The target was a bacterial type II toxin-antitoxin system toxin of the RelE/ParE family: MPRLVYLAAAQRDPLAILDYIIRESGSLAVGGAFVDRLQAHCEKLASLPGTMGRARPELLPDIRSSAYGSYVIFFRYRDEALEIVNVLEGHRDIESMFGQPPPD

The starting binder was an antibody Fv: VH: EVQLVESGGGLIQPGGSLRLSCAASGLTYSNPASSWVRQAPGKGLEWVSVIISPSDIYYADSVKGRFTISRDNSKNTLYLQMNSLRAEDTAVYYCARRDFDGESWGQGTLVTVSS VL: DIQMTQSPSSLSASVGDRVTITCQASQDSIDILNWYQQKPGKAPKLLIYDADILQTGVPSRFSGSGSGTDFTFTISSLQPEDIATYYCQQEFNDQHTFGQGTRLEIK

Binder residues are marked HC (heavy chain) or LC (light chain) and numbered sequentially along each chain; unmarked residues are the target's. The site included a largely nonpolar helical patch (Y20, I21, V30, F34), a helical stretch mixing polar and nonpolar side chains (R37, H41, K44, L45), and strands and loops bearing R54, R56, Y68, S70 and H91. All structures and changes in binding were predictions, not measurements. Each step was compared with the parent, the best design up to that point.

Step 1, HC Y29G + HC S55T, came out level with the starting design in the prediction. Glycine gave up the tyrosine's packing on E24, and threonine lost the serine's hydrogen bond to R56. A new bond from LC N93 to the G53 backbone may have compensated. The parent was kept.

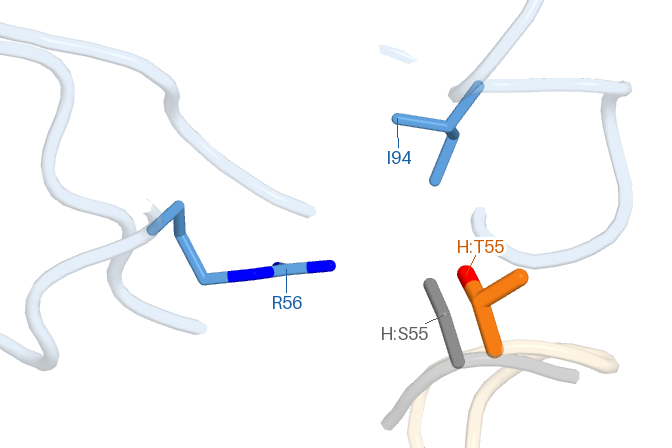
HC S55T beside target R56 and I94, with the old side chain gray, the new one orange and target residues blue. Each close-up shows one of several predicted models, with close polar atoms joined by dashes; only those that persist from model to model count as bonds in the text.

Step 2, HC F100I + LC D31Y, also tied and was not adopted. The phenylalanine had rested against I21, S25, V30 and F34, whereas the smaller isoleucine packed only on I21. The tyrosine lost the aspartate's hydrogen bond to S66. Meanwhile LC I30 settled against H41, K44 and L45, possibly offsetting these losses.

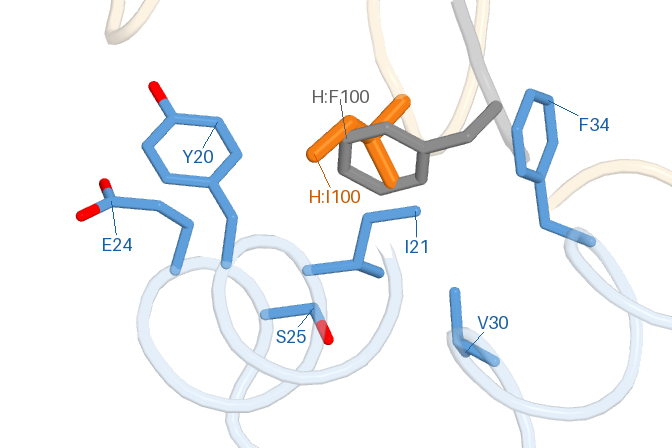
HC F100I among target Y20, I21, S25, V30 and F34.

With LC D50N + LC I53G, step 3 fell far behind in the prediction. The aspartate had hydrogen-bonded to H41 and formed a salt bridge with K44, while the isoleucine lay against R37. The variant could not be placed reliably on the target, so lost charge and lost packing were only plausible causes.

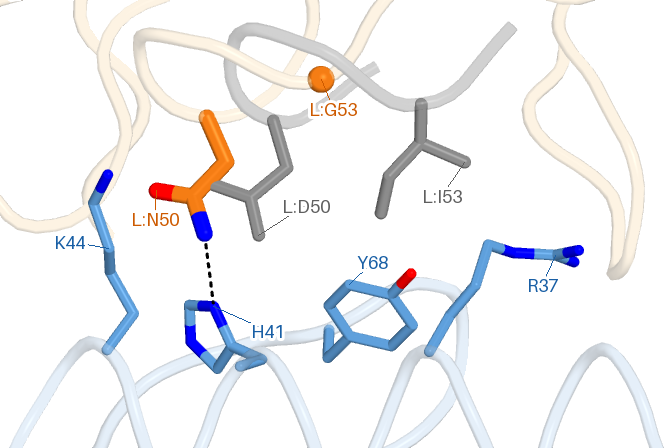
LC D50N + LC I53G with target R37, H41, K44 and Y68.

LC S29G + LC Y49F made no real difference in step 4, and the parent stood. Glycine only grazed M52, where serine had packed. Phenylalanine stayed against Y68 but lacked the hydroxyl that had bonded to the G69 backbone. New hydrogen bonds from LC D31 and LC N93 perhaps made up for this.

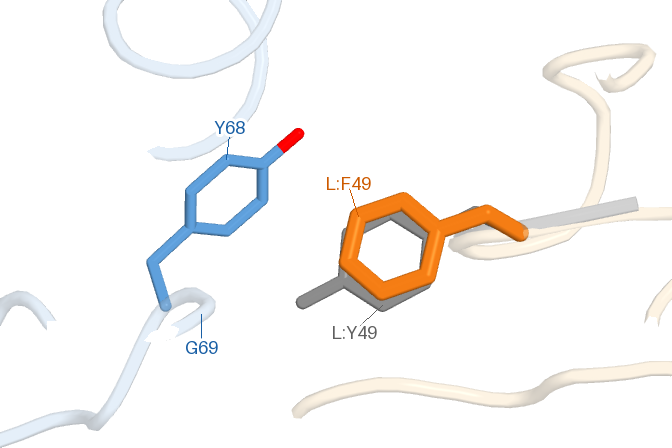
LC Y49F next to target Y68 and G69.

Step 5, HC P32S + HC S55T, came out ahead in the prediction and became the parent. Neither new residue made much contact, and the bond to R56 was again lost. Nearby, however, the HC S30 backbone bonded to H91, HC N31 bonded to Y71, and HC A33 met S70. Removing proline's rigid ring may have let CDR-H1 settle, although that substitution was not tested alone.

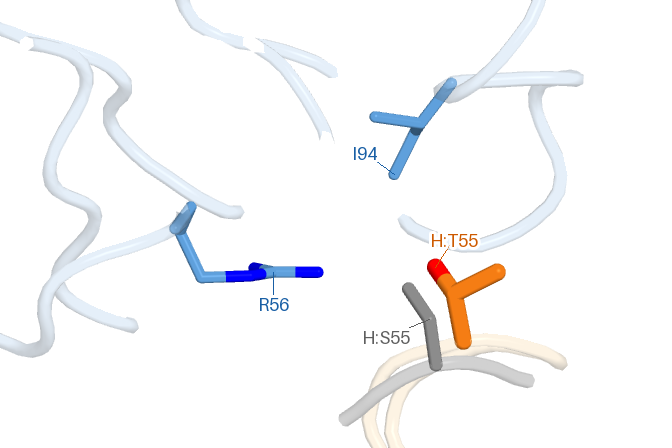
HC S55T near target R56 and I94.

In step 6, HC S30R + HC S53F finished behind the new parent. Arginine lay against H91 but lost the serine's hydrogen bond to Y20. Phenylalanine extended the contact at G90 to V72, L88 and E89, yet HC A33 left S70 and HC N73 lost a bond to H91. The added bulk may have displaced neighbouring loops.

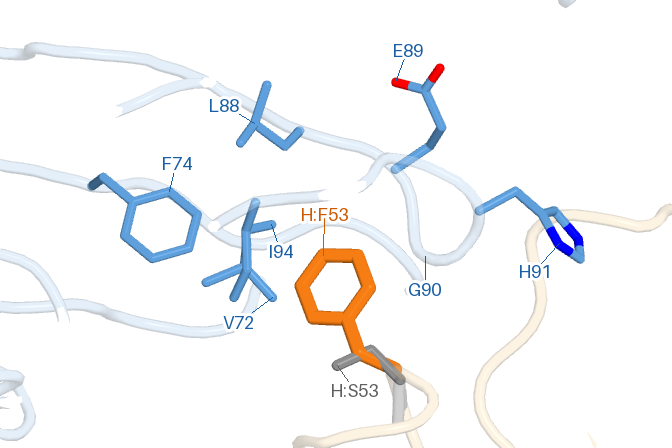
HC S53F with target V72, L88, E89 and G90.

LC I32L + LC D50E moved step 7 ahead in the prediction, and both were carried forward. Leucine kept the packing on H41 and Y68. Glutamate, one methylene longer than aspartate, exchanged H41 and K44 for a salt bridge with R37 and both a hydrogen bond and packing with Y68. Its reach probably suited this spot, though LC I30 also gained contact with H41 and L48.

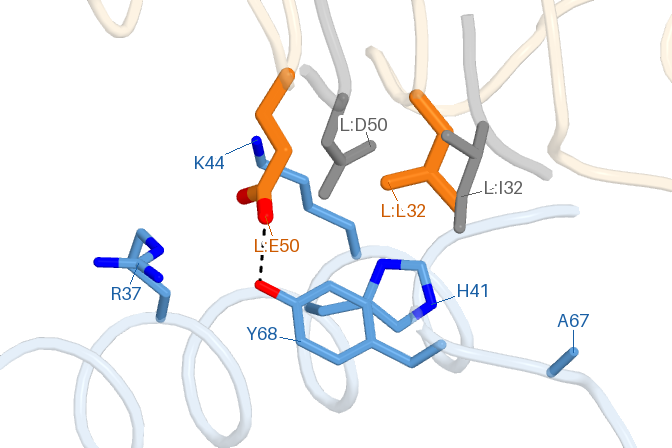
LC I32L + LC D50E facing target R37, H41, K44 and Y68.

Step 8 tried HC Y29R + LC Y49F and ended even, leaving the parent in place. Arginine preserved the tyrosine's contact with E24 and added a salt bridge, while phenylalanine drew closer to R37. The HC N31 backbone lost its bond to Y20, which may have cancelled any gain.

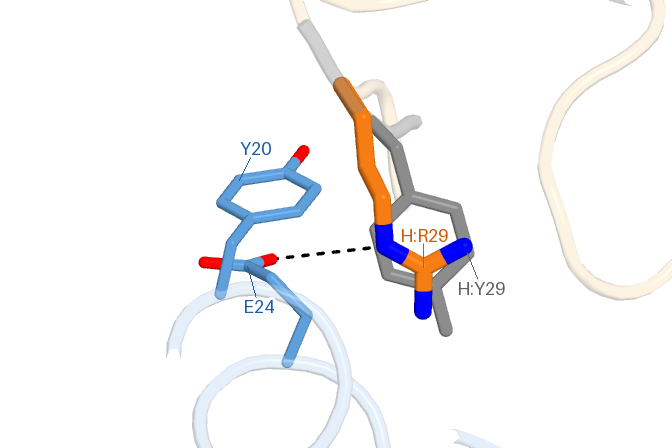
HC Y29R alongside target Y20 and E24.

The prediction put step 9, HC I52V + HC S53D, behind. Valine held on to S70 and added V72, but aspartate lost the serine's fit against G90. A carboxylate is costly to strip of water, and this one found no partner, a possible reason for the setback.

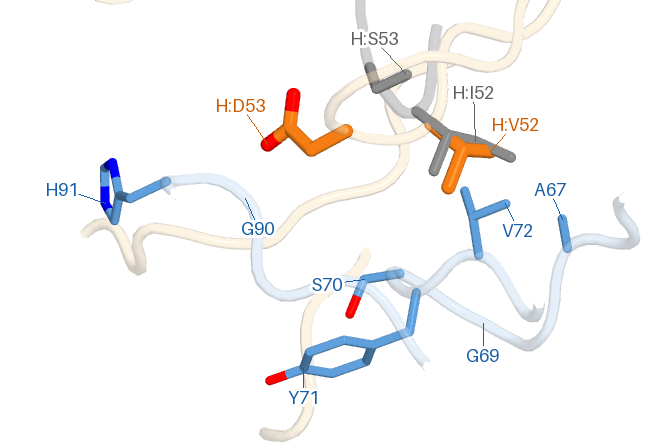
HC I52V + HC S53D near target S70, V72 and G90.

HC F100L + LC I30L also trailed, in step 10. LC L30 still touched H41, L45 and L48. HC L100 kept I21 and F34 but gave up Y20, E24, S25 and V30. Reduced coverage was a plausible but uncertain cause, since isoleucine there had tied in step 2, when new packing appeared elsewhere.

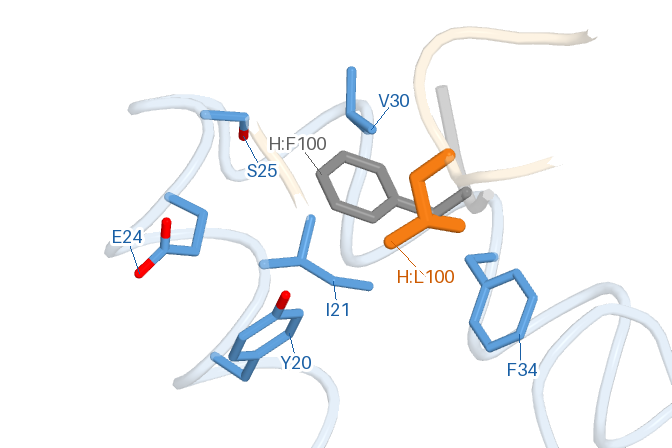
HC F100L amid target Y20, I21, E24, S25, V30 and F34.

Step 11, HC P54N + LC S29T, came out ahead in the prediction and supplied the next parent. Asparagine only brushed G90, as proline had, and neither residue at LC 29 engaged the target steadily. HC N31 gained packing on H91, but the contacts otherwise left the improvement unexplained.

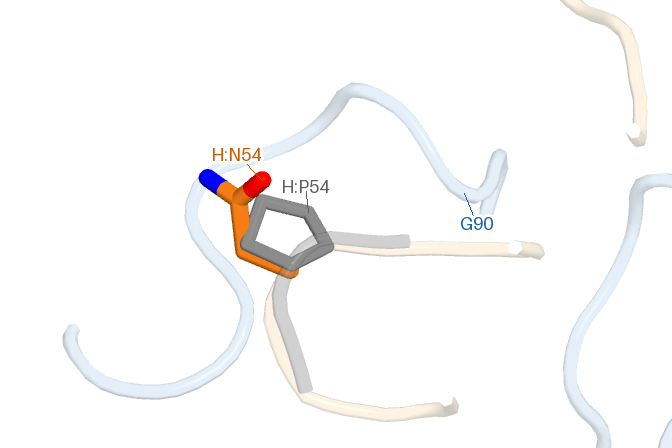
HC P54N beside target G90.

LC I30Q + LC I53M left step 12 far behind. LC I30 had nestled among H41, K44, L45 and L48; the polar glutamine met M52 instead. Methionine lost the contact with R37, and the antibody bound in a different orientation, suggesting that one or both isoleucines had helped to seat it.

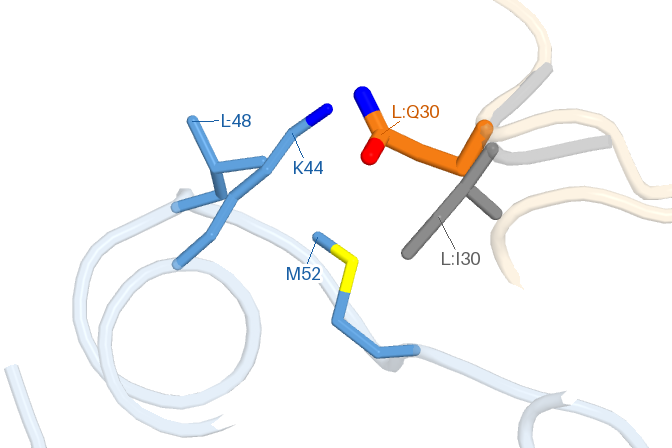
LC I30Q with target K44, L48 and M52, the old binder overlaid on the new pose.

For step 13, HC A33R + HC D101L, the prediction was essentially unchanged, and neither was kept. Arginine traded alanine's packing on S70 for contact with G69 and a bond to its backbone, while leucine merely skimmed V30. HC N31 lost much of its hydrogen bonding to S70 and G90, perhaps balancing the gains.

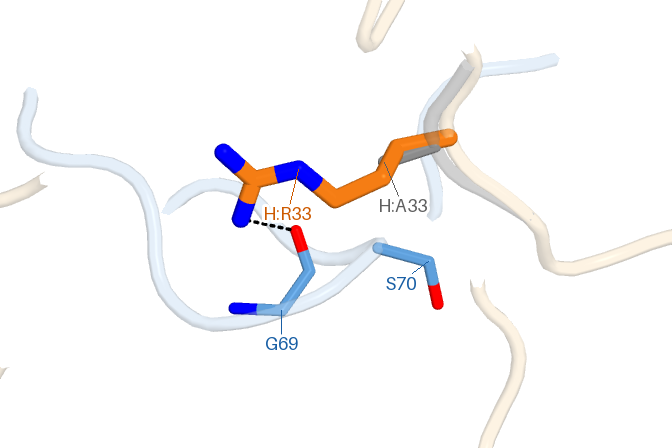
HC A33R by target G69 and S70.

Step 14 combined HC D56S + LC I30A and came out far behind. Serine lost the aspartate's salt bridge with R56 and its packing on V72, and alanine scarcely reached the surface that isoleucine had covered. The binder shifted and CDR-H1 lost hydrogen bonds, as might be expected if an anchor had been removed.

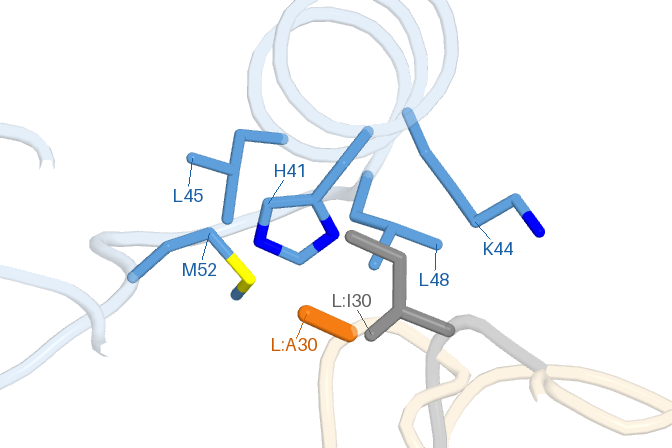
LC I30A opposite target H41, K44, L45, L48 and M52.

In step 15, LC D28F + LC D31I likewise landed far behind in the prediction. Phenylalanine lost the aspartate's contact with L48. Isoleucine replaced a salt bridge to K44 with packing on H41, K44 and L48, while LC I30 lost H41. Removing two acids near a lysine may have hurt, although replacing LC D31 had been tolerated in step 2, when it lacked that bridge.

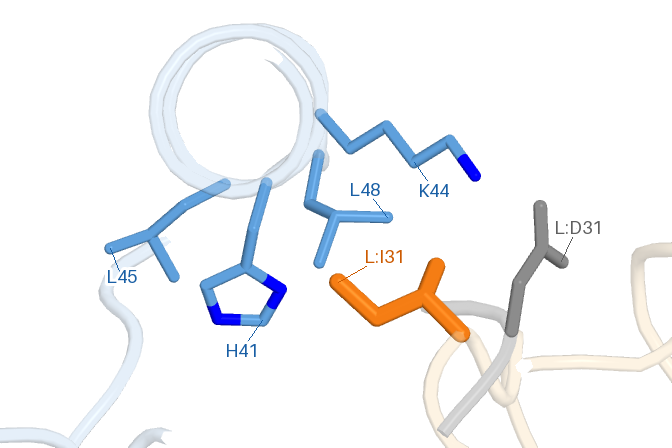
LC D31I with target H41, K44, L45 and L48.

HC D56P + LC L32D sent step 16 far behind the parent. Proline abandoned R56 and V72, and the adjacent HC T55 backbone lost its bond to R56. Aspartate could not reproduce leucine's packing against the rings of H41 and Y68. Either the missing charge or the misplaced one could have been responsible.

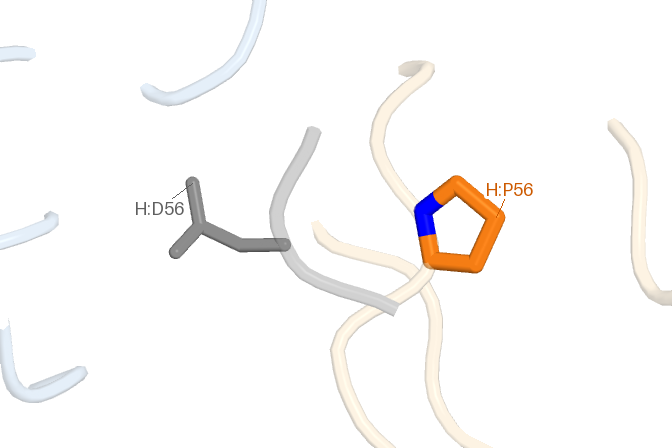
HC D56P, with the old binder overlaid on the new pose.

Step 17, HC S32P + LC E50D, restored two starting residues and came out behind. The shorter acid kept Y68 but no longer bridged to R37. Proline, like serine, hardly met S70, yet HC N31 lost its hold on Y20 and the S70 backbone. This fitted the readings of steps 5 and 7 without separating the two effects.

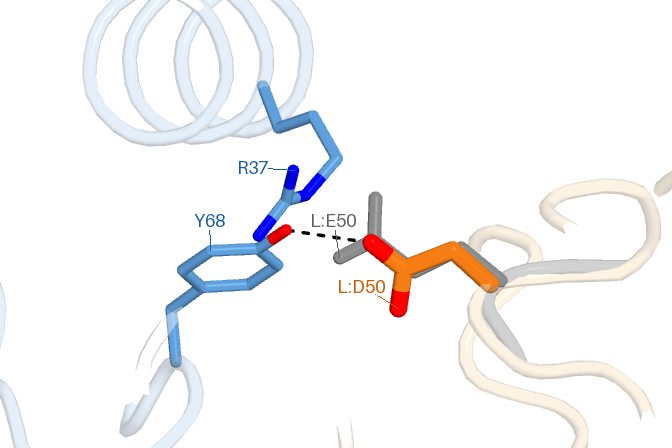
LC E50D with target R37 and Y68.

The best design was therefore that of step 11: VH: EVQLVESGGGLIQPGGSLRLSCAASGLTYSNSASSWVRQAPGKGLEWVSVIISNTDIYYADSVKGRFTISRDNSKNTLYLQMNSLRAEDTAVYYCARRDFDGESWGQGTLVTVSS VL: DIQMTQSPSSLSASVGDRVTITCQASQDTIDLLNWYQQKPGKAPKLLIYEADILQTGVPSRFSGSGSGTDFTFTISSLQPEDIATYYCQQEFNDQHTFGQGTRLEIK

It carried HC P32S + HC P54N + HC S55T + LC S29T + LC I32L + LC D50E and came out far ahead of the start in the prediction, with a confidently modelled interface.

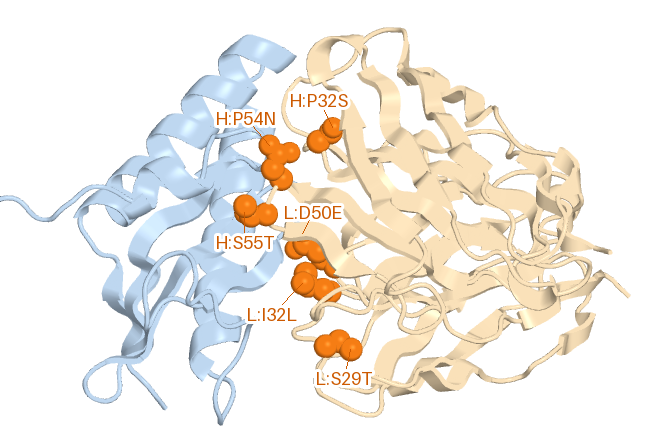
The final complex, with the target pale blue, the binder pale orange and substituted side chains as orange spheres.

The predictions favored acids facing the target's basic residues: HC D56 at R56, LC D31 at K44, and the longer LC E50 at R37. They also favored aliphatic side chains at LC 30 (against H41, L45 and L48), LC 32 (H41 and Y68) and LC 53 (R37), with a broad aromatic ring at HC 100 over the I21 and F34 patch. Designs fared better without proline at HC 32 and HC 54, and with HC N31 bonded to Y20, S70 and G90.

Changes to avoid were bulk or charge at HC 53, a tiny or polar residue at LC 30, an acid at LC 32, and loss of the acid at HC 56 or LC 50. Because the substitutions came in pairs, each of these single-position preferences remained an inference.